Scientist: The surface this nanobody covers is mostly helical, with an adjoining loop and a little strand. It belongs to a MarR family winged helix-turn-helix transcriptional regulator from Trueperella.

The target, possibly a single domain, is: MQKISPHQETKYVVVDALRRFSEIAEQAIDMGAAGKHIHRTDMRTLSILQRNFANGKDVTTSSIARALGISAPSATSLVDRLESRGHAQRMRSTIDRRIVNVLPTATALQEARDIFLPISQAILESLDGFSEQELTVASEVLSSAAKALEKHIDAQRE

The starting nanobody is: QVQLVESGGGLVQAGGSLRLSCAASGRAAFLFVTGWFRQAPGKEREIVGAINLLFGPTYYADSVRGRVTISRDYAQNTVYLQMNSLKPEDTAVYYCAAAPEFFTLSRAKPEDFDYWGQGTQVTVSS

Predicted starting complex, target first:
């Protein structure tokens, strides 16, 4: 009885590689954030907010609470802290004035770029030995995994 | 509501230069891919170039490569298209567009962009 096929085994190799990359990437981000004004946890929060707003979703304090799995008072405190540090801003919707969106400031985006650009450059240099076809397949695999994880997270928060 | 506004179009003589601006507001101001497209009378909309604002790479179509530069002012949420050595065949309505997700810039199509400006006319006289 075959318990695991070569194809299935290769899928596990990809999953393990993703796990290891995620762990190392977190360390690189933490080291890059040293001495910056923005905290790593705040960067993650702001990235989620920006992505949701860009995709047409309102980014209110209640939607933040839902996305992060925290209480409404905790989400309010988080937003107040981000705003006091100059990393987030509250912007009232021009379409529905009852809606107040929470969005990154230009300062927060610049600090995030300062952290991410060196990391991305190091990764790009490591990819020089791959063909365009190999990189295209890799990007498809990575995108598929990211989408599956987003779906998993959304299902847990419902 | 209009979230991308082009400006800087006009009439210019062949060999001249022109800088187009794309000012972003609302949701479009938070997107990481901006593209410049153009449409000449009777032709389909074609890409001029694109920029990934997060990582910095740019793409330029072969027809304009070496003659155009895309840049950004992050403080003003504005992307620029500097065009030099203009030719009569560059005459077109120029549009900026913005997209929420990354994709291969050299394969960018109009369908990949969710936000569009109204366009600005560029006319290059011989």
């Amino acid at each position: 009885m075959q318990k695991i096929s070569p194809h299935q085994e290769t899928k596990y190799v990809v999953v393990d590689a993703l796990r290891r990359f995620s762990e190392i990437a977190e360390q690189a981000i933490d080291m890059g954030a040293a001495g910056k004004h923005i905290h790593r946890t705040d960067m993650r929060t702001l990235s989620i907010l920006q992505r949701n707003f860009a995709n047409g979703k309102d980014v209110t304090t209640s939607s933040i609470a839902r996305a992060l799995g925290i209480s409404a008072p905790s989400a309010t405190s988080l937003v107040d802290r981000l705003e006091s540090r100059g990393h987030a801003q509250r912007m009232r919707s021009t379409i529905d004035r009852r809606i107040v969106n929470v969005l990154p400031t230009a300062t927060a985006l610049q600090e995030a770029r300062d952290i991410f650009l060196p990391i991305s450059q190091a990764i790009l240099e490591s990819l020089d030995g791959f063909s365009e076809q190999e990189l295209t397949v890799a990007s498809e695999v990575l995108s598929s995994a990211a989408k599956a994880l987003e779906k998993h997270i959304d299902a847990q928060r419902e | 509501q209009v979230q991308l506004v082009e400006s800087g179009g006009g009439l210019v003589q062949a060999g001249g230069s022109l800088r187009l601006s794309c000012a972003a507001s609302g949701r479009a101001a938070f997107l990481f891919v901006t593209g410049w497209f153009r449409q000449a009378p009777g032709k389909e909309r074609e890409i001029v170039g694109a920029i990934n604002l997060l990582f910095g790479p740019t793409y330029y179509a072969d027809s304009v490569r070496g003659r155009v530069t895309i840049s950004r002012d992050y403080a003003q949420n504005t992307v620029y298209l500097q065009m030099n050595s203009l030719k009569p065949e560059d005459t077109a309505v120029y549009y900026c567009a913005a997209a929420p997700e990354f994709f291969t810039l050299s394969r960018a199509k109009p369908e990949d962009f969710d936000y569009w400006g109204q366009g600005t006319q560029v006319t290059v006289s011989s």

Numbering runs sequentially along each chain, without an antibody scheme. Where does the binder sit?

Colleague: Every structure and binding outcome here is a computed prediction, not a measurement. CDR1 lies over the target's Gln50 to Asp58. The binder's Phe55 in CDR2 meets target Ser120, framework Tyr74 meets target Arg113, and Arg107 in CDR3 pairs with target Glu132. Each variant is compared with the incumbent, the best design so far.

Scientist: What does F32G/L54I do, in CDR1 and CDR2?

Colleague: The pair is predicted to be advantageous and becomes the incumbent. The binder's Phe32 rests against target Gln50, while glycine has no lasting contact. Ile54, like the leucine, only grazes target Arg113 and Leu117. These contacts don't explain the gain, and neither substitution can be credited alone.

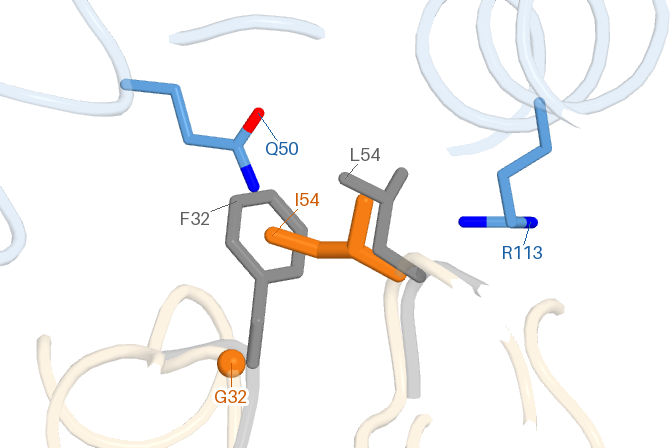
F32G/L54I near target Gln50 and Arg113, with old side chains gray, new ones orange and target residues blue. Each close-up shows one of several predicted models, with close polar atoms joined by dashes; the text counts only contacts that most of the models share.

Scientist: And L31A, in CDR1?

Colleague: It is expected to enhance affinity, so it carries forward. Alanine gives up most of leucine's contact with target Ala54. In CDR3, however, Pro100 now lies against target Ala54 and Asn55, and Glu101 hydrogen-bonds to that asparagine. The smaller side chain may let CDR3 approach.

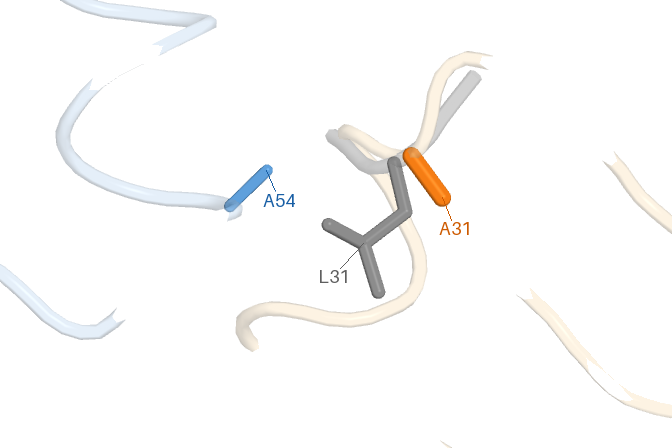
L31A beside target Ala54.

Scientist: How does G26W fare, in the same loop?

Colleague: It is predicted to be severely damaging, and the incumbent stays. The binder's Gly26 just brushes target Phe53. With tryptophan, no reliable binding arrangement emerges, so there are no new contacts to interpret. The ring may be too large, or the loop may need glycine's backbone freedom.

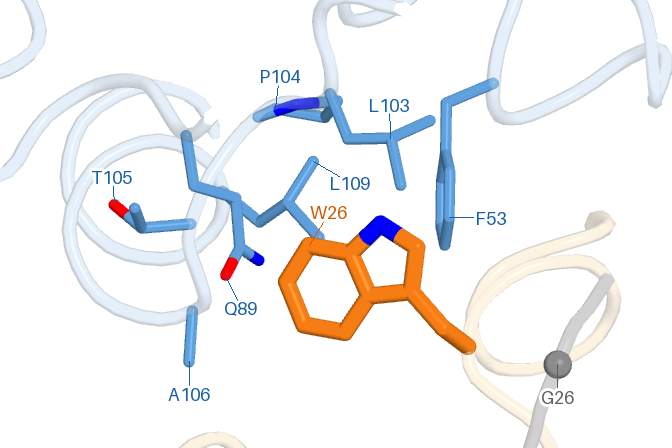
G26W with target residues including Phe53, Leu103, Pro104 and Leu109.

Scientist: What about G56P, in CDR2?

Colleague: This substitution is predicted to be advantageous and is kept. Glycine has no stable partner, whereas proline nestles against target Phe116, Leu117 and Ser120. The binder shifts, bringing its Leu53 against target Gln50 and Leu109, and its Ile54 against Leu109 too. The added nonpolar contact seems to outweigh the losses: the binder's Phe30 and Phe55 stop packing against target Gln50 and Ser120, respectively, and its Arg107 salt bridge breaks.

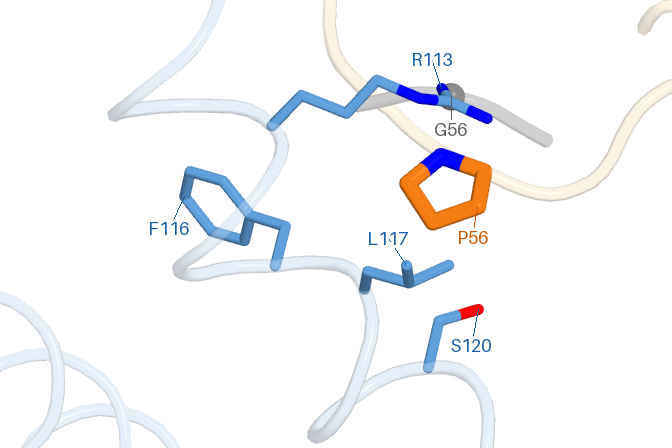
G56P near target Arg113, Phe116, Leu117 and Ser120, with the old binder laid onto the new pose.

Scientist: What if that position changes again, with P56F?

Colleague: Affinity is expected to be enhanced further, giving a new incumbent. Phe56 keeps the contact with target Ser120, though not Phe116 or Leu117, and makes a backbone hydrogen bond to target Arg113. The binder's Phe55 gains a backbone hydrogen bond to Ser120, and its Pro57 takes over Leu117. The Arg107 salt bridge returns, while Tyr74 leaves target Arg113. Phenylalanine may let the loop settle by supplying bulk without proline's backbone constraint.

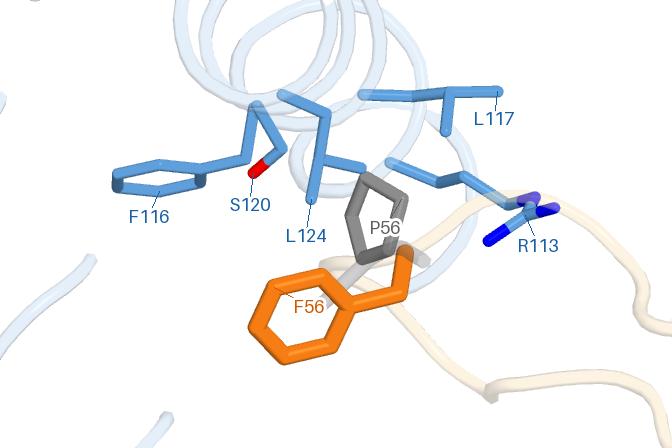
P56F with target Arg113, Phe116, Leu117, Ser120 and Leu124.

Scientist: And next door, P57D?

Colleague: That is expected to reduce affinity sharply, so proline stays. Pro57 lies against target Leu117 and Leu124, and aspartate holds neither. The binder's Asn52, Ile54 and Phe55 also lose their backbone hydrogen bonds with target Arg113 and Ser120. Its Phe56 picks up Leu117 and Tyr74 regains Arg113, without making up the loss. A charge probably suits these leucines poorly, and proline may also brace the loop.

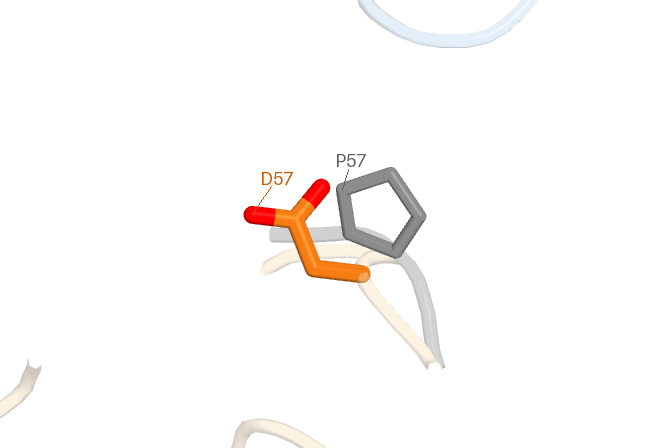
P57D, with the old binder laid onto the new pose and no target residue close enough to draw.

Scientist: What comes of F30A/I54A, across CDR1 and CDR2?

Colleague: Together they are predicted to be highly damaging and are dropped. The binder's Ala30 keeps the backbone hydrogen bond to target Gln50 and touches Phe53 and Ala54, but cannot reach Leu103 and Pro104 as phenylalanine does. At binder position 54, alanine merely rests against target Arg113, losing isoleucine's backbone hydrogen bond to it and the contacts with Ala112 and Phe116. The binder's Phe56 loses its bond to Arg113 too. Lost nonpolar bulk is a plausible cause, but either substitution could dominate.

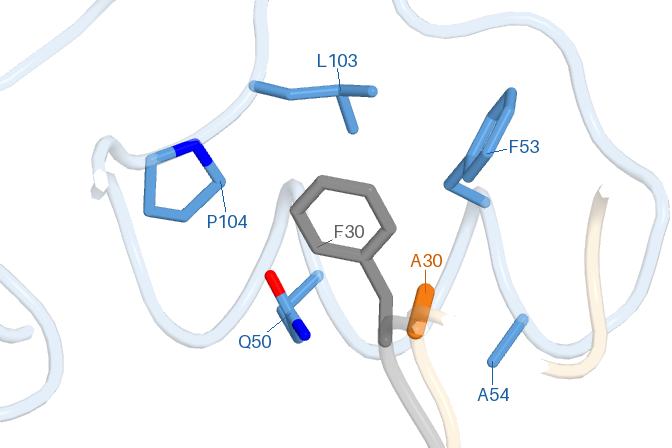
F30A with target Gln50, Phe53, Ala54, Leu103 and Pro104.

Scientist: How about R27W/L53E, in the same two loops?

Colleague: A large reduction in affinity is expected, and the incumbent stands. Tryptophan stays against target Phe53 and Gly56 but loses arginine's salt bridge to Asp58 and hydrogen bonds to the backbone of Phe53 and Lys57. The binder's Glu53 only skims target Leu109 and Arg113, where leucine sits against Gln50 and Leu109. Its Ile54 also loses the bond to Arg113, and other contacts rearrange. A carboxylate may be unwelcome beside Leu109, though this variant cannot separate the two effects.

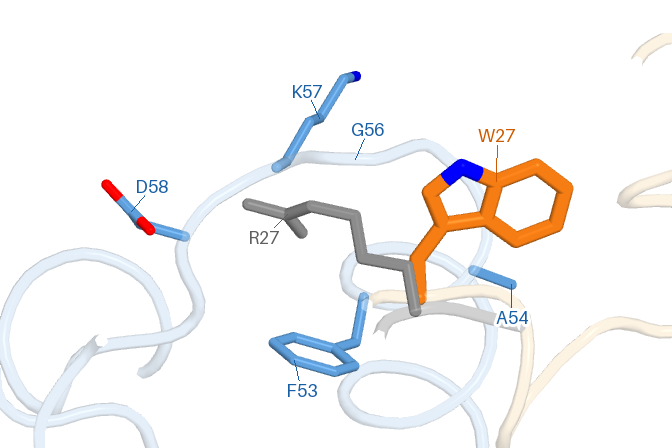
R27W with target Phe53, Gly56, Lys57 and Asp58.

Scientist: What does R107Q do in CDR3?

Colleague: It is predicted to be tolerated, with no clear gain, so arginine stays. Neutral glutamine loses the salt bridge to target Glu132, while the binder's Tyr74 regains target Arg113. The bridge seems to contribute little, as is common when water competes for the charges.

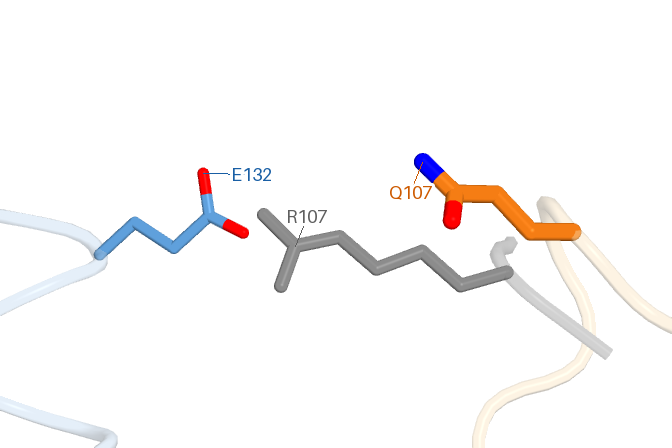
R107Q and target Glu132.

Scientist: And R107K?

Colleague: Expected affinity is about the same, and the incumbent remains. Lysine preserves the salt bridge to target Glu132, while the binder's Glu101 slips off target Arg51. Keeping the charge does no clearly better than removing it.

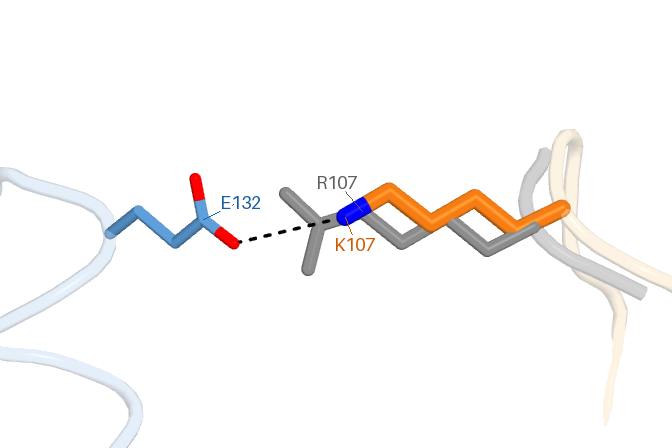
R107K and target Glu132.

Scientist: Back in CDR2, what about L53I?

Colleague: The swap is predicted to be tolerated but isn't adopted. Isoleucine meets target Gln50 and Leu109 just as leucine does, and the binder's Tyr74 touches target Arg113. A similarly sized nonpolar side chain apparently serves whatever its branching.

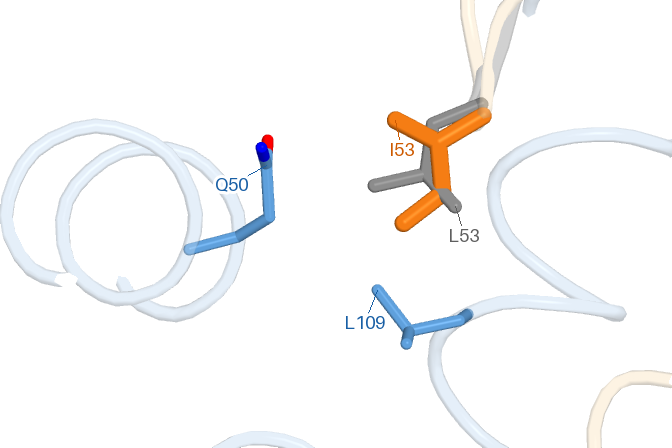
L53I with target Gln50 and Leu109.

Scientist: How does E101D compare, in CDR3?

Colleague: No real change in affinity is expected, so glutamate stays. The shorter aspartate still hydrogen-bonds to target Asn55 but no longer rests against Arg51, and the binder's Phe56 loses its packing with target Ser120. Neither lost contact looks essential.

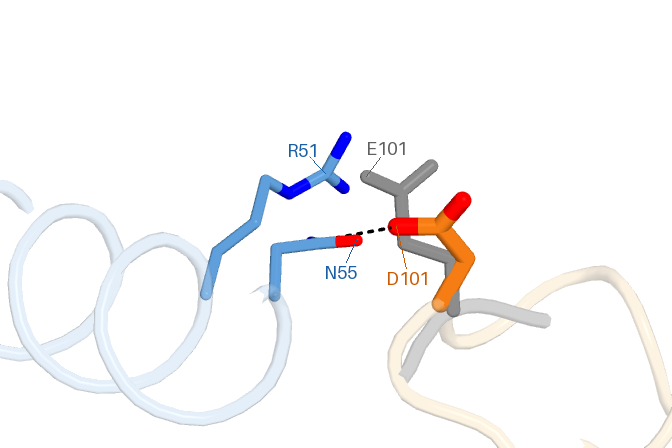
E101D with target Arg51 and Asn55.

Scientist: What happens with R27Q, in CDR1?

Colleague: It is predicted to be tolerated, leaving the incumbent in place. Glutamine lies against target Phe53 and Ala54 without arginine's salt bridge or hydrogen bonds, and the binder's Tyr74 again reaches target Arg113. That polar network appears dispensable, however convincing it looks.

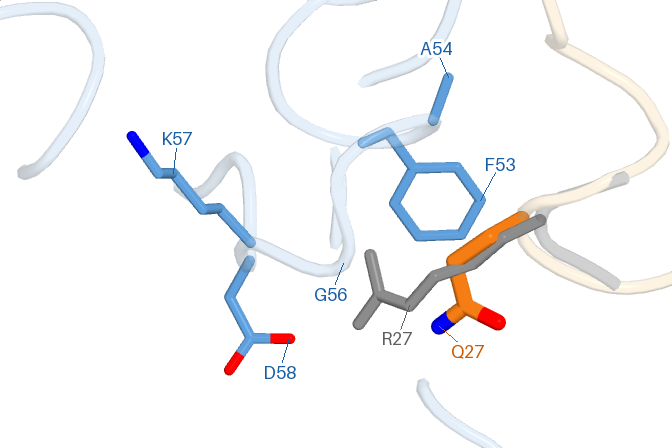
R27Q with target Phe53, Ala54, Gly56, Lys57 and Asp58.

Scientist: And G32A, further along that loop?

Colleague: Affinity is expected to hold level, and glycine is retained. Both residues only brush target Gln50, so the extra methyl group seems to fit without adding anything.

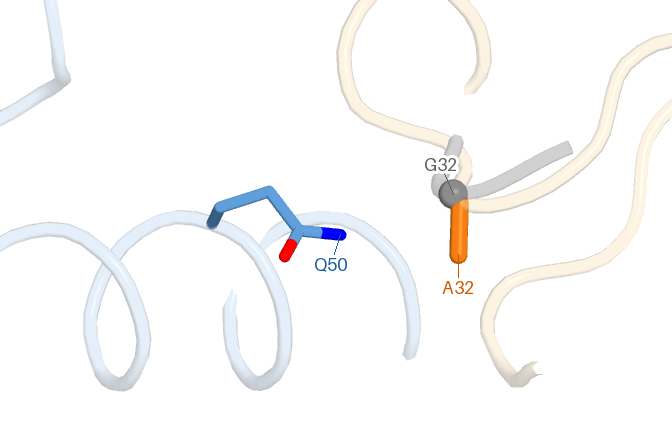
G32A beside target Gln50.

Scientist: What about R27Y?

Colleague: Tyrosine is predicted to be tolerated too, without displacing the incumbent. It keeps arginine's contacts with target Phe53 and Gly56 and loses the polar bonds, much as tryptophan does. That points toward L53E as the trouble in R27W/L53E, although the larger tryptophan is never examined alone.

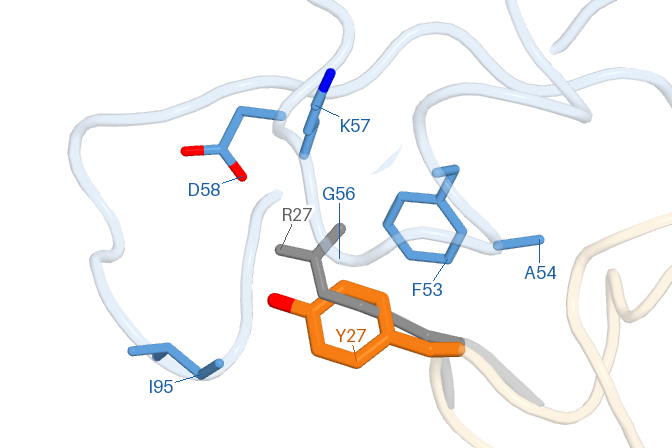
R27Y with target residues including Phe53, Gly56, Lys57 and Asp58.

Scientist: Which design comes out best overall?

Colleague: The one carrying L31A/F32G/L54I/G56F. It is expected to enhance affinity greatly over the start, and its interface is predicted with confidence.

Its sequence is: QVQLVESGGGLVQAGGSLRLSCAASGRAAFAGVTGWFRQAPGKEREIVGAINLIFFPTYYADSVRGRVTISRDYAQNTVYLQMNSLKPEDTAVYYCAAAPEFFTLSRAKPEDFDYWGQGTQVTVSS

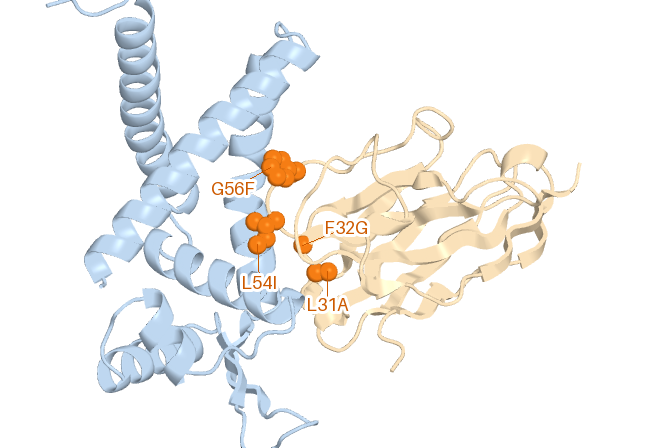
The whole final complex, with the target pale blue, the binder pale orange and side chains that differ from the start as orange spheres.

Scientist: So what does this target want from a binder?

Colleague: The predictions favor a nonpolar CDR2 laid along the target's Leu109 to Leu124, with backbone hydrogen bonds to Arg113 and Ser120. On the binder, that means leucine or isoleucine at 53, phenylalanine at 56 and proline at 57. Ile54 and Phe30 are worth keeping, though the evidence covers only their joint removal. In CDR1, the predictions favor glycine at 26 and alanine at 31, which seems to let CDR3 reach target Ala54 and Asn55. Glycine or alanine serves at 32, and either acidic residue at 101.

The salt bridges from binder positions 27 and 107 each appear optional. The changes to avoid are tryptophan at 26, aspartate at 57, shrinking 30 and 54 together, and probably glutamate at 53.